# Tuning a minibinder against Enterococcus PTS lactose/cellobiose transporter subunit IIA

Target sequence: MSTEKIKALAFQISYVSDDASEEFRKGIESLRQKNLEKMIQHIKQGQEHLALARTLQTKLLQEDIDRLPYAINELHVVDNFCEASVLGRCGQYLLEVMEKQRMREVRRMKRRQRLEYRV

Starting binder: RRTAREVVRDLIRDIRQAGSAFGGAPFVVIAVVFSDDDDDDDDDDDGRIVNITITPNPDDPDDFSVSVTPIDSDDEFDRALDGVFDFYLSLRR

Modelled complex:
């Protein structure tokens, strides 16, 4: 693969990783606005971008090792990919927290309804 | 079914891989975690909600302070969420 093609691939990974990070940030902002449905959508979209970025990174890592570190550092490929990965992981943890809180509230409402019915 | 220890381990690995993308700011996460005990866990299957903060040592980049704090009230949860929002917004400096 030519040096220009290696740089193009590295740019693509960095760009798609940025798209993933932006989706994850939009997911968090949606939660700040109390919109769990939008948070779910943004987290899923970010995960799709991250999956593509991971596939492209695997392809890039099959290239000539002597040229690879220069291209990656110049385009911030590792930083962008790792940032997106962290935001995706932390976003998934938070989504699980929000689902648990919702289920706890549903259980509290069902218990209260049963007590009221007995009266 | 992840434990707090596993969450911390995975986060520290991610911080080290990310390098300068995460400056000196604390890493703030909210997660559902489960006990290290794995005997009878039917009552503990719901897990616990914890706030995890990982702070790099500015003098030694391989050293981290870790805080794992249970979240038991709505006020605690709201404060932890603000920490997560600040963490997400602090990335890229």
């Amino acid at each position: 693969m030519s040096t220009e093609k290696i740089k193009a691939l590295a740019f693509q990974i960095s760009y798609v990783s940025d798209d993933a990070s932006e989706e994850f940030r939009k997911g968090i902002e949606s939660l700040r606005q109390k919109n769990l449905e939008k948070m779910i959508q943004h987290i899923k979209q970010g995960q799709e971008h991250l999956a593509l970025a991971r596939t492209l990174q695997t392809k890039l890592l099959q290239e000539d090792i002597d040229r690879l570190p220069y291209a990656i550092n110049e385009l911030h490929v590792v930083d962008n990919f790792c940032e997106a990965s962290v935001l995706g992981r932390c976003g998934q943890y938070l989504l699980e927290v929000m689902e648990k809180q919702r289920m706890r509230e549903v259980r509290r409402m069902k218990r209260r309804q049963r007590l009221e019915y007995r009266v | 079914r992840r434990t707090a220890r596993e969450v911390v381990r995975d986060l520290i690995r991610d911080i080290r891989q990310a390098g300068s993308a995460f400056g000196g700011a604390p890493f703030v996460v909210i997660a559902v975690v489960f006990s290290d005990d794995d005997d009878d866990d039917d009552d503990d299957d719901d897990g616990r909600i914890v706030n995890i903060t990982i702070t790099p040592n500015p003098d030694d980049p391989d050293d981290f302070s870790v805080s794992v704090t249970p979240i038991d009230s709505d006020d605690e949860f709201d404060r932890a969420l603000d920490g997560v929002f600040d963490f997400y917004l602090s990335l890229r400096r």

Every structure and effect described here comes from computational prediction rather than measurement.

## The first strand and its neighbours

Could the binder substitutions D14E/F27P/I30V/F77Y weaken the interaction with the target?

Prediction: Yes, greatly. In the starting design, our first reference, Asp14 pairs with target Arg89, while Phe27, Ile30 and Phe77 cover target Val86, Leu94, Val97 and Met98. The mutant has no reliable pose. Proline may disrupt the first strand, but no substitution is isolated.

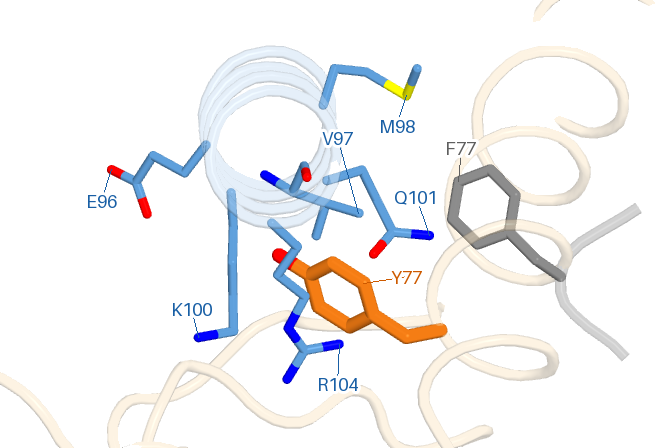
F77Y overlaid on the earlier pose near target Val97 and Met98, with the old side chain gray, the new one orange and target residues blue. Throughout, dashed lines are the polar contacts of just the one model drawn; a bond that most other predictions lack is treated as absent in the text.

How should F27H/I30K rank against the reference?

Prediction: Far below it. His27 loses target Val86, and Lys30 only grazes Leu94 and Val97, which Ile30 rested against. These nonpolar target residues probably make poor partners for polar side chains.

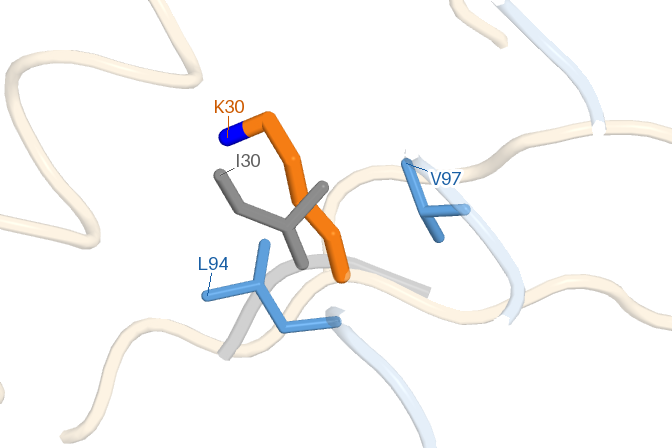
I30K beside target Leu94 and Val97.

## The first and second helices

Does A18F/G47D lose or gain affinity?

Prediction: Neither. In the first helix, Phe18 covers target Asp79, Cys82 and Glu83, where alanine made little contact. Loop residue 47 swaps a backbone hydrogen bond to target Lys100 for a salt bridge, but binder Asp46 loses its links to Lys100 and Arg107. Gains and losses may cancel.

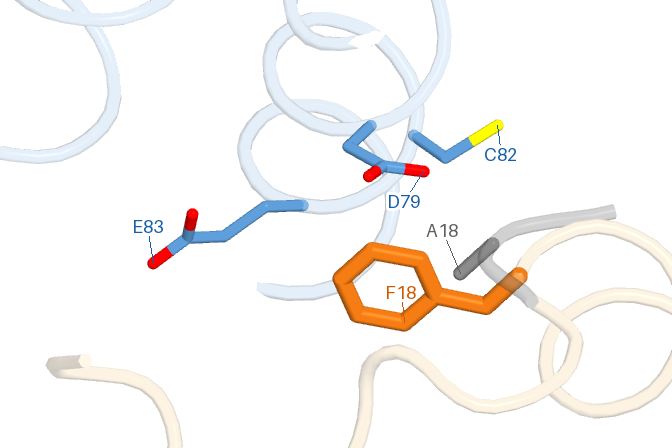
A18F beside target Asp79, Cys82 and Glu83.

Could Q17N/G47L/L81M/Y88F weaken binding?

Prediction: Yes, severely. Gln17 is peripheral in the reference, but Gly47 hydrogen-bonds to target Lys100, Leu81 meets Leu94, and Tyr88 nestles among Phe24, Ile28, Leu87 and Cys90. No dependable pose emerges to reveal which change matters.

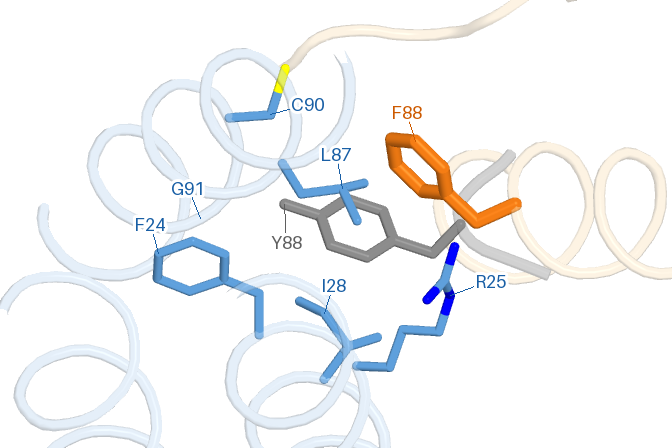
Y88F overlaid on the earlier pose near target Phe24, Ile28, Leu87 and Cys90.

Where should T53I/Y88F rank?

Prediction: Above the reference, which it replaces. In the second helix, Phe88 gives up tyrosine's hydrogen bonds to the backbone of target Leu87 and Gly91 but keeps its packing partners, suggesting that the ring matters more than the hydroxyl. Binder Leu11 and Phe87 also gain contacts. Second-strand position 53 makes no lasting target contact either way, though it could contribute indirectly.

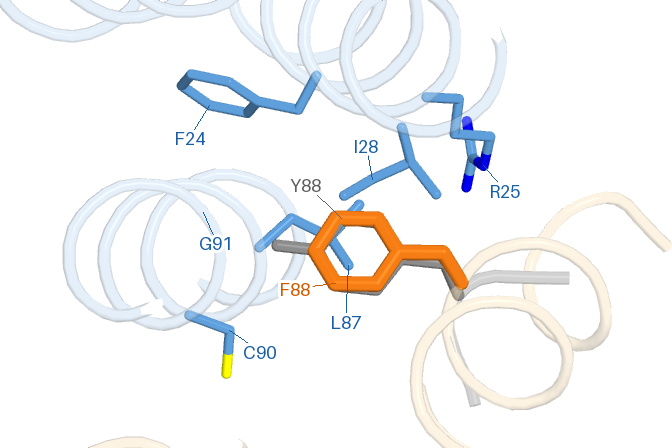
Y88F among target Phe24, Ile28, Leu87, Cys90 and Gly91.

Would R2Q/L11M/I15F/F88K lose or gain affinity?

Prediction: It loses heavily, with no credible pose. Arg2 can no longer form its salt bridge with target Glu96, and two first-helix side chains change shape. Lys88 is a plausible culprit, since it brings charge to a site suited to a nonpolar ring.

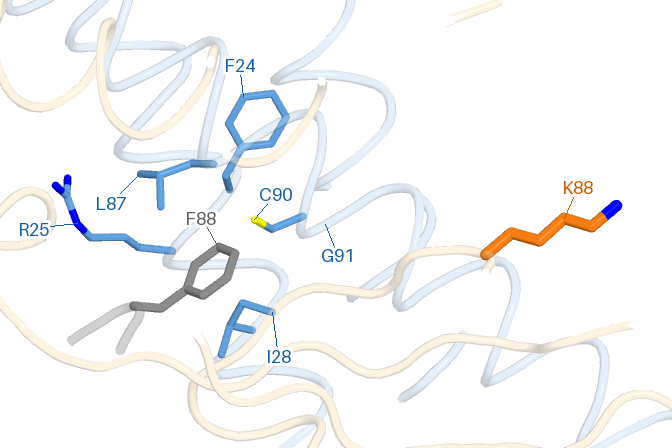
F88K overlaid on the earlier pose near target Phe24, Ile28, Leu87 and Cys90.

Could A18M/L81K weaken the interaction?

Prediction: Unlikely; it should stay similar. Ala18 rests on target Cys82, whereas Met18 only brushes that area. Position 81 moves from target Leu94 to Leu31, perhaps using lysine's hydrocarbon stem to keep some packing.

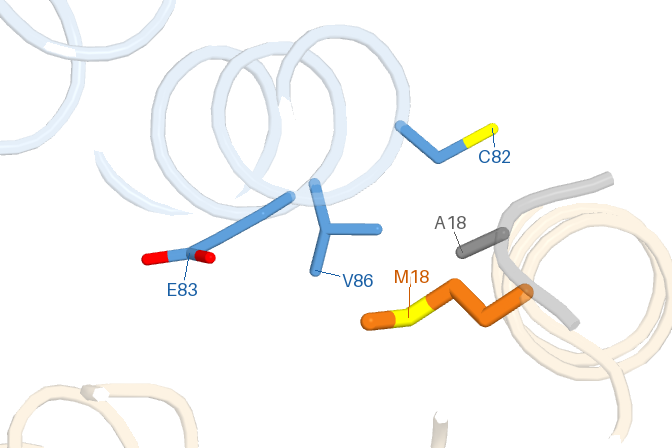
A18M beside target Cys82, Glu83 and Val86.

How should D14E/V29E/F77R/F88Y compare with the reference?

Prediction: Far below it, and its placement is uncertain. Glu14 keeps its charge and Tyr88 restores the starting residue. Suspicion therefore falls on the new charges replacing Val29, against target Cys90, and Phe77, against target Val97 and Met98.

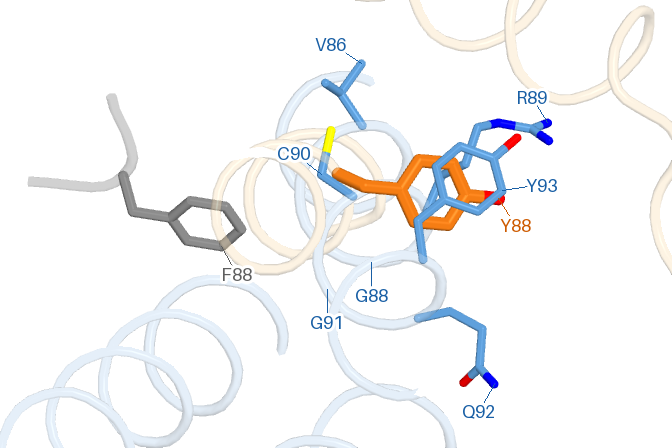
F88Y overlaid on the earlier pose near target Cys90 and Gly91.

## The hydrophobic stripe and its edges

Does I30K/L91E gain affinity or lose it?

Prediction: It loses affinity. Lys30 keeps target Leu94 but drops Val97, and Glu91, late in the second helix, gives up leucine's contact with target Leu87. Both lysine mutants at position 30 fare poorly, suggesting a hydrophobic preference, though neither tests it alone.

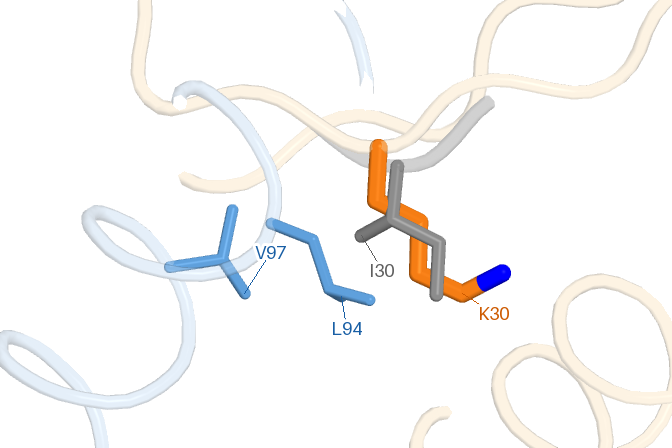
I30K next to target Leu94 and Val97.

Might D14P/I15L/F77S/F85H weaken binding?

Prediction: Yes, sharply, leaving no trustworthy pose. Proline removes the acid paired with target Arg89 and may kink the first helix. Polar residues also replace Phe77 and Phe85, the latter normally against target Ile28, Leu31 and Arg32. Any of these could contribute.

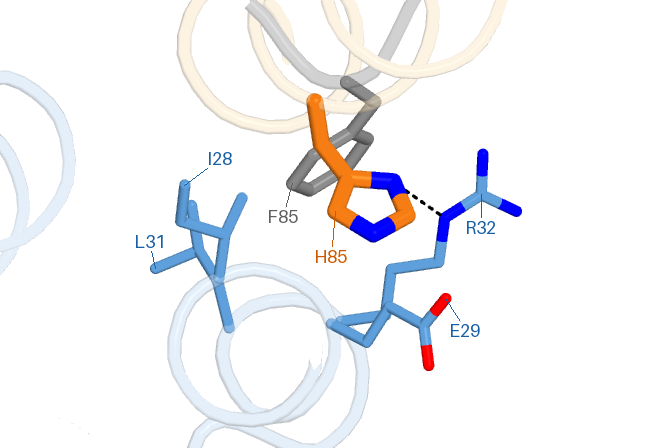
F85H near target Ile28, Leu31 and Arg32.

Where does A21R/F77L rank?

Prediction: Level with the reference. In the loop after the first helix, Ala21 hardly reaches target Asp79. Arg21 lies against it, hydrogen-bonds to Asn80 and forms a salt bridge with Glu83. Leu77, however, trades target Val97 and Met98 for Gln101, possibly offsetting any benefit.

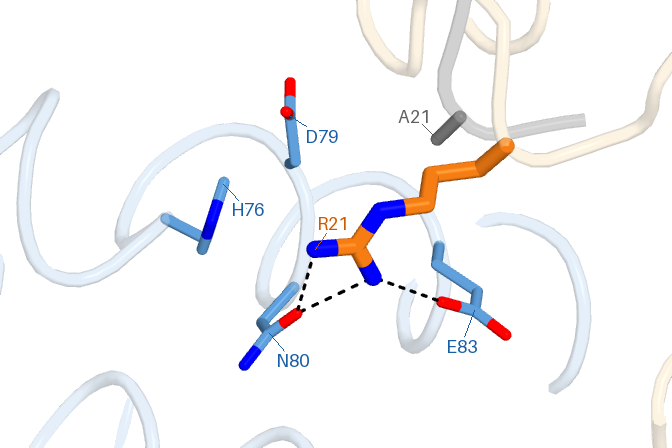
A21R beside target Asp79, Asn80 and Glu83.

Is affinity lost or gained with A21R/D46A?

Prediction: Neither. Arg21 makes the same contacts, while Ala46 abandons aspartate's salt bridges to target Lys100 and Arg107 and its backbone hydrogen bond. This may be another even trade, or these polar contacts may simply count for little.

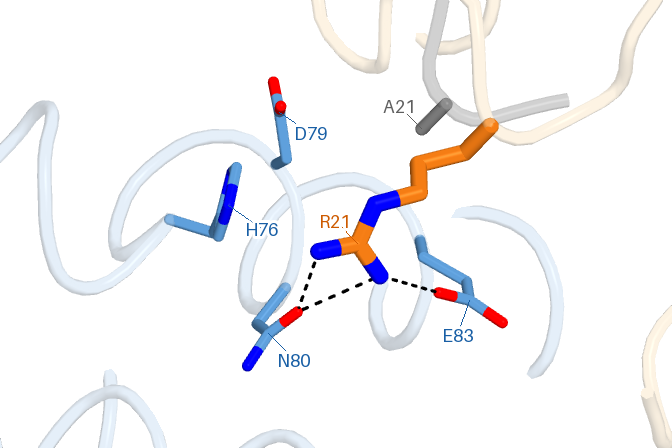
A21R with target His76, Asp79, Asn80 and Glu83.

## The charged rim and nearby packing

Could R2F/D14H/L89K/R92M weaken the interaction?

Prediction: Yes, it likely does. Phe2 loses target Tyr93 and Glu96. His14 touches target Ser85 and Arg89 without aspartate's salt bridge, and Lys89 puts a positive charge near target Arg32. Met92, like the arginine it replaces, rests on target Arg25. Poorer charge matching is a reasonable explanation.

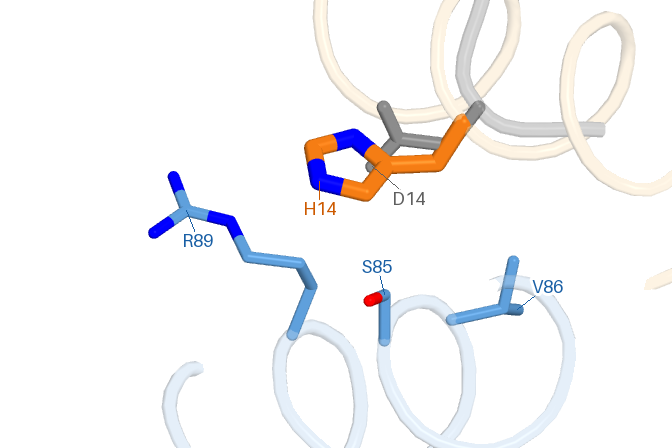
D14H beside target Ser85, Val86 and Arg89.

How should F27L/R92G be ranked?

Prediction: About equal to the reference. Position 27 shifts from target Val86 to Cys90, and Gly92 sheds most of the contact with target Arg25. Binder Phe22 lets go of target Glu83 and Val86, but binder Leu91 and Phe87 pick them up, perhaps compensating.

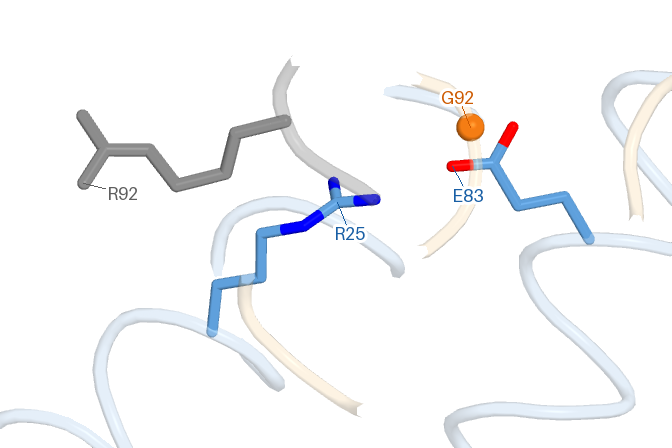
R92G near target Arg25 and Glu83, with the old binder overlaid on the new pose.

Does A18M/A21R/I30L/L89D lose or gain affinity?

Prediction: It gains, and becomes the reference. Met18 packs against target Glu83 and Val86 in place of Cys82, Arg21 again engages the acidic patch, and Leu30 preserves the contacts with target Leu94 and Val97. Asp89 forms a salt bridge with target Arg32, which leucine scarcely reached. Adding charge pairs while keeping hydrophobic cover may explain the gain, but no substitution can claim it alone.

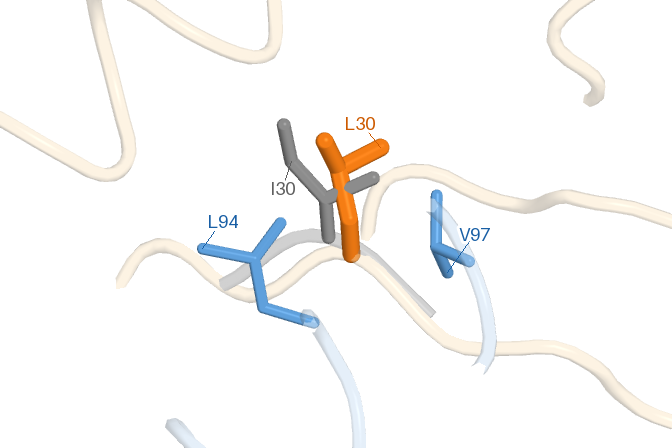
I30L against target Leu94 and Val97.

Could F27L/S65E weaken binding?

Prediction: Unlikely; it should change little, so the reference stands. Leu27 again exchanges target Val86 for Cys90, suggesting that a smaller hydrophobic residue suffices. Third-strand position 65 has no persistent target contact before or after.

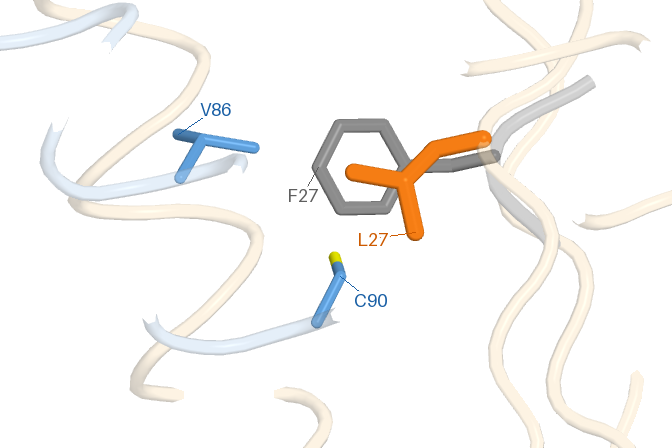
F27L beside target Val86 and Cys90.

## What this target wants

The best design carries A18M/A21R/I30L/T53I/Y88F/L89D, has a confidently modelled interface and is predicted to bind better than the start.

Final binder: RRTAREVVRDLIRDIRQMGSRFGGAPFVVLAVVFSDDDDDDDDDDDGRIVNIIITPNPDDPDDFSVSVTPIDSDDEFDRALDGVFDFFDSLRR

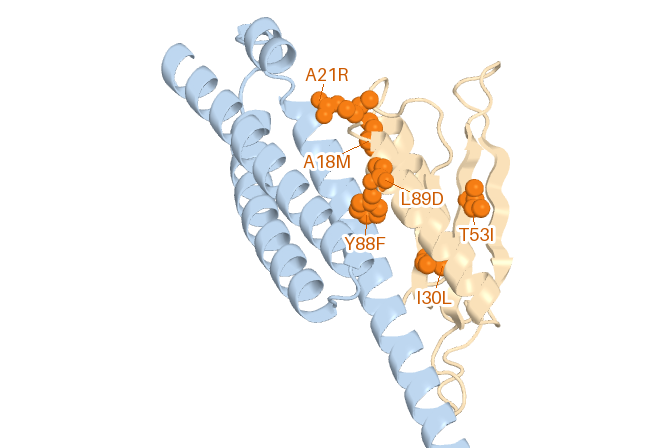
The final complex, with the target pale blue, the binder pale orange and side chains that differ from the start as orange spheres.

The predictions favor hydrophobic cover along target Val86, Cys90, Tyr93, Leu94, Val97 and Met98. Binder positions 27, 29, 30 and 77 supply much of it, with phenylalanine or leucine at 27 and leucine or isoleucine at 30. Phe85 and Phe88 cover the adjoining surface around target Ile28, and Leu91 joins Phe88 against target Leu87.

Around the rim, they favor complementary charges: binder Arg2 with target Glu96, Asp14 with Arg89, Arg21 with Glu83, and Asp89 with Arg32. Extra contacts do not guarantee a gain, as two of the Arg21 mutants show.

The changes to avoid are charges at positions 29, 30, 77, 88 and 91, proline in the first helix or strand, and a positive residue facing target Arg32. Each appears only alongside other substitutions, so these warnings remain inferences.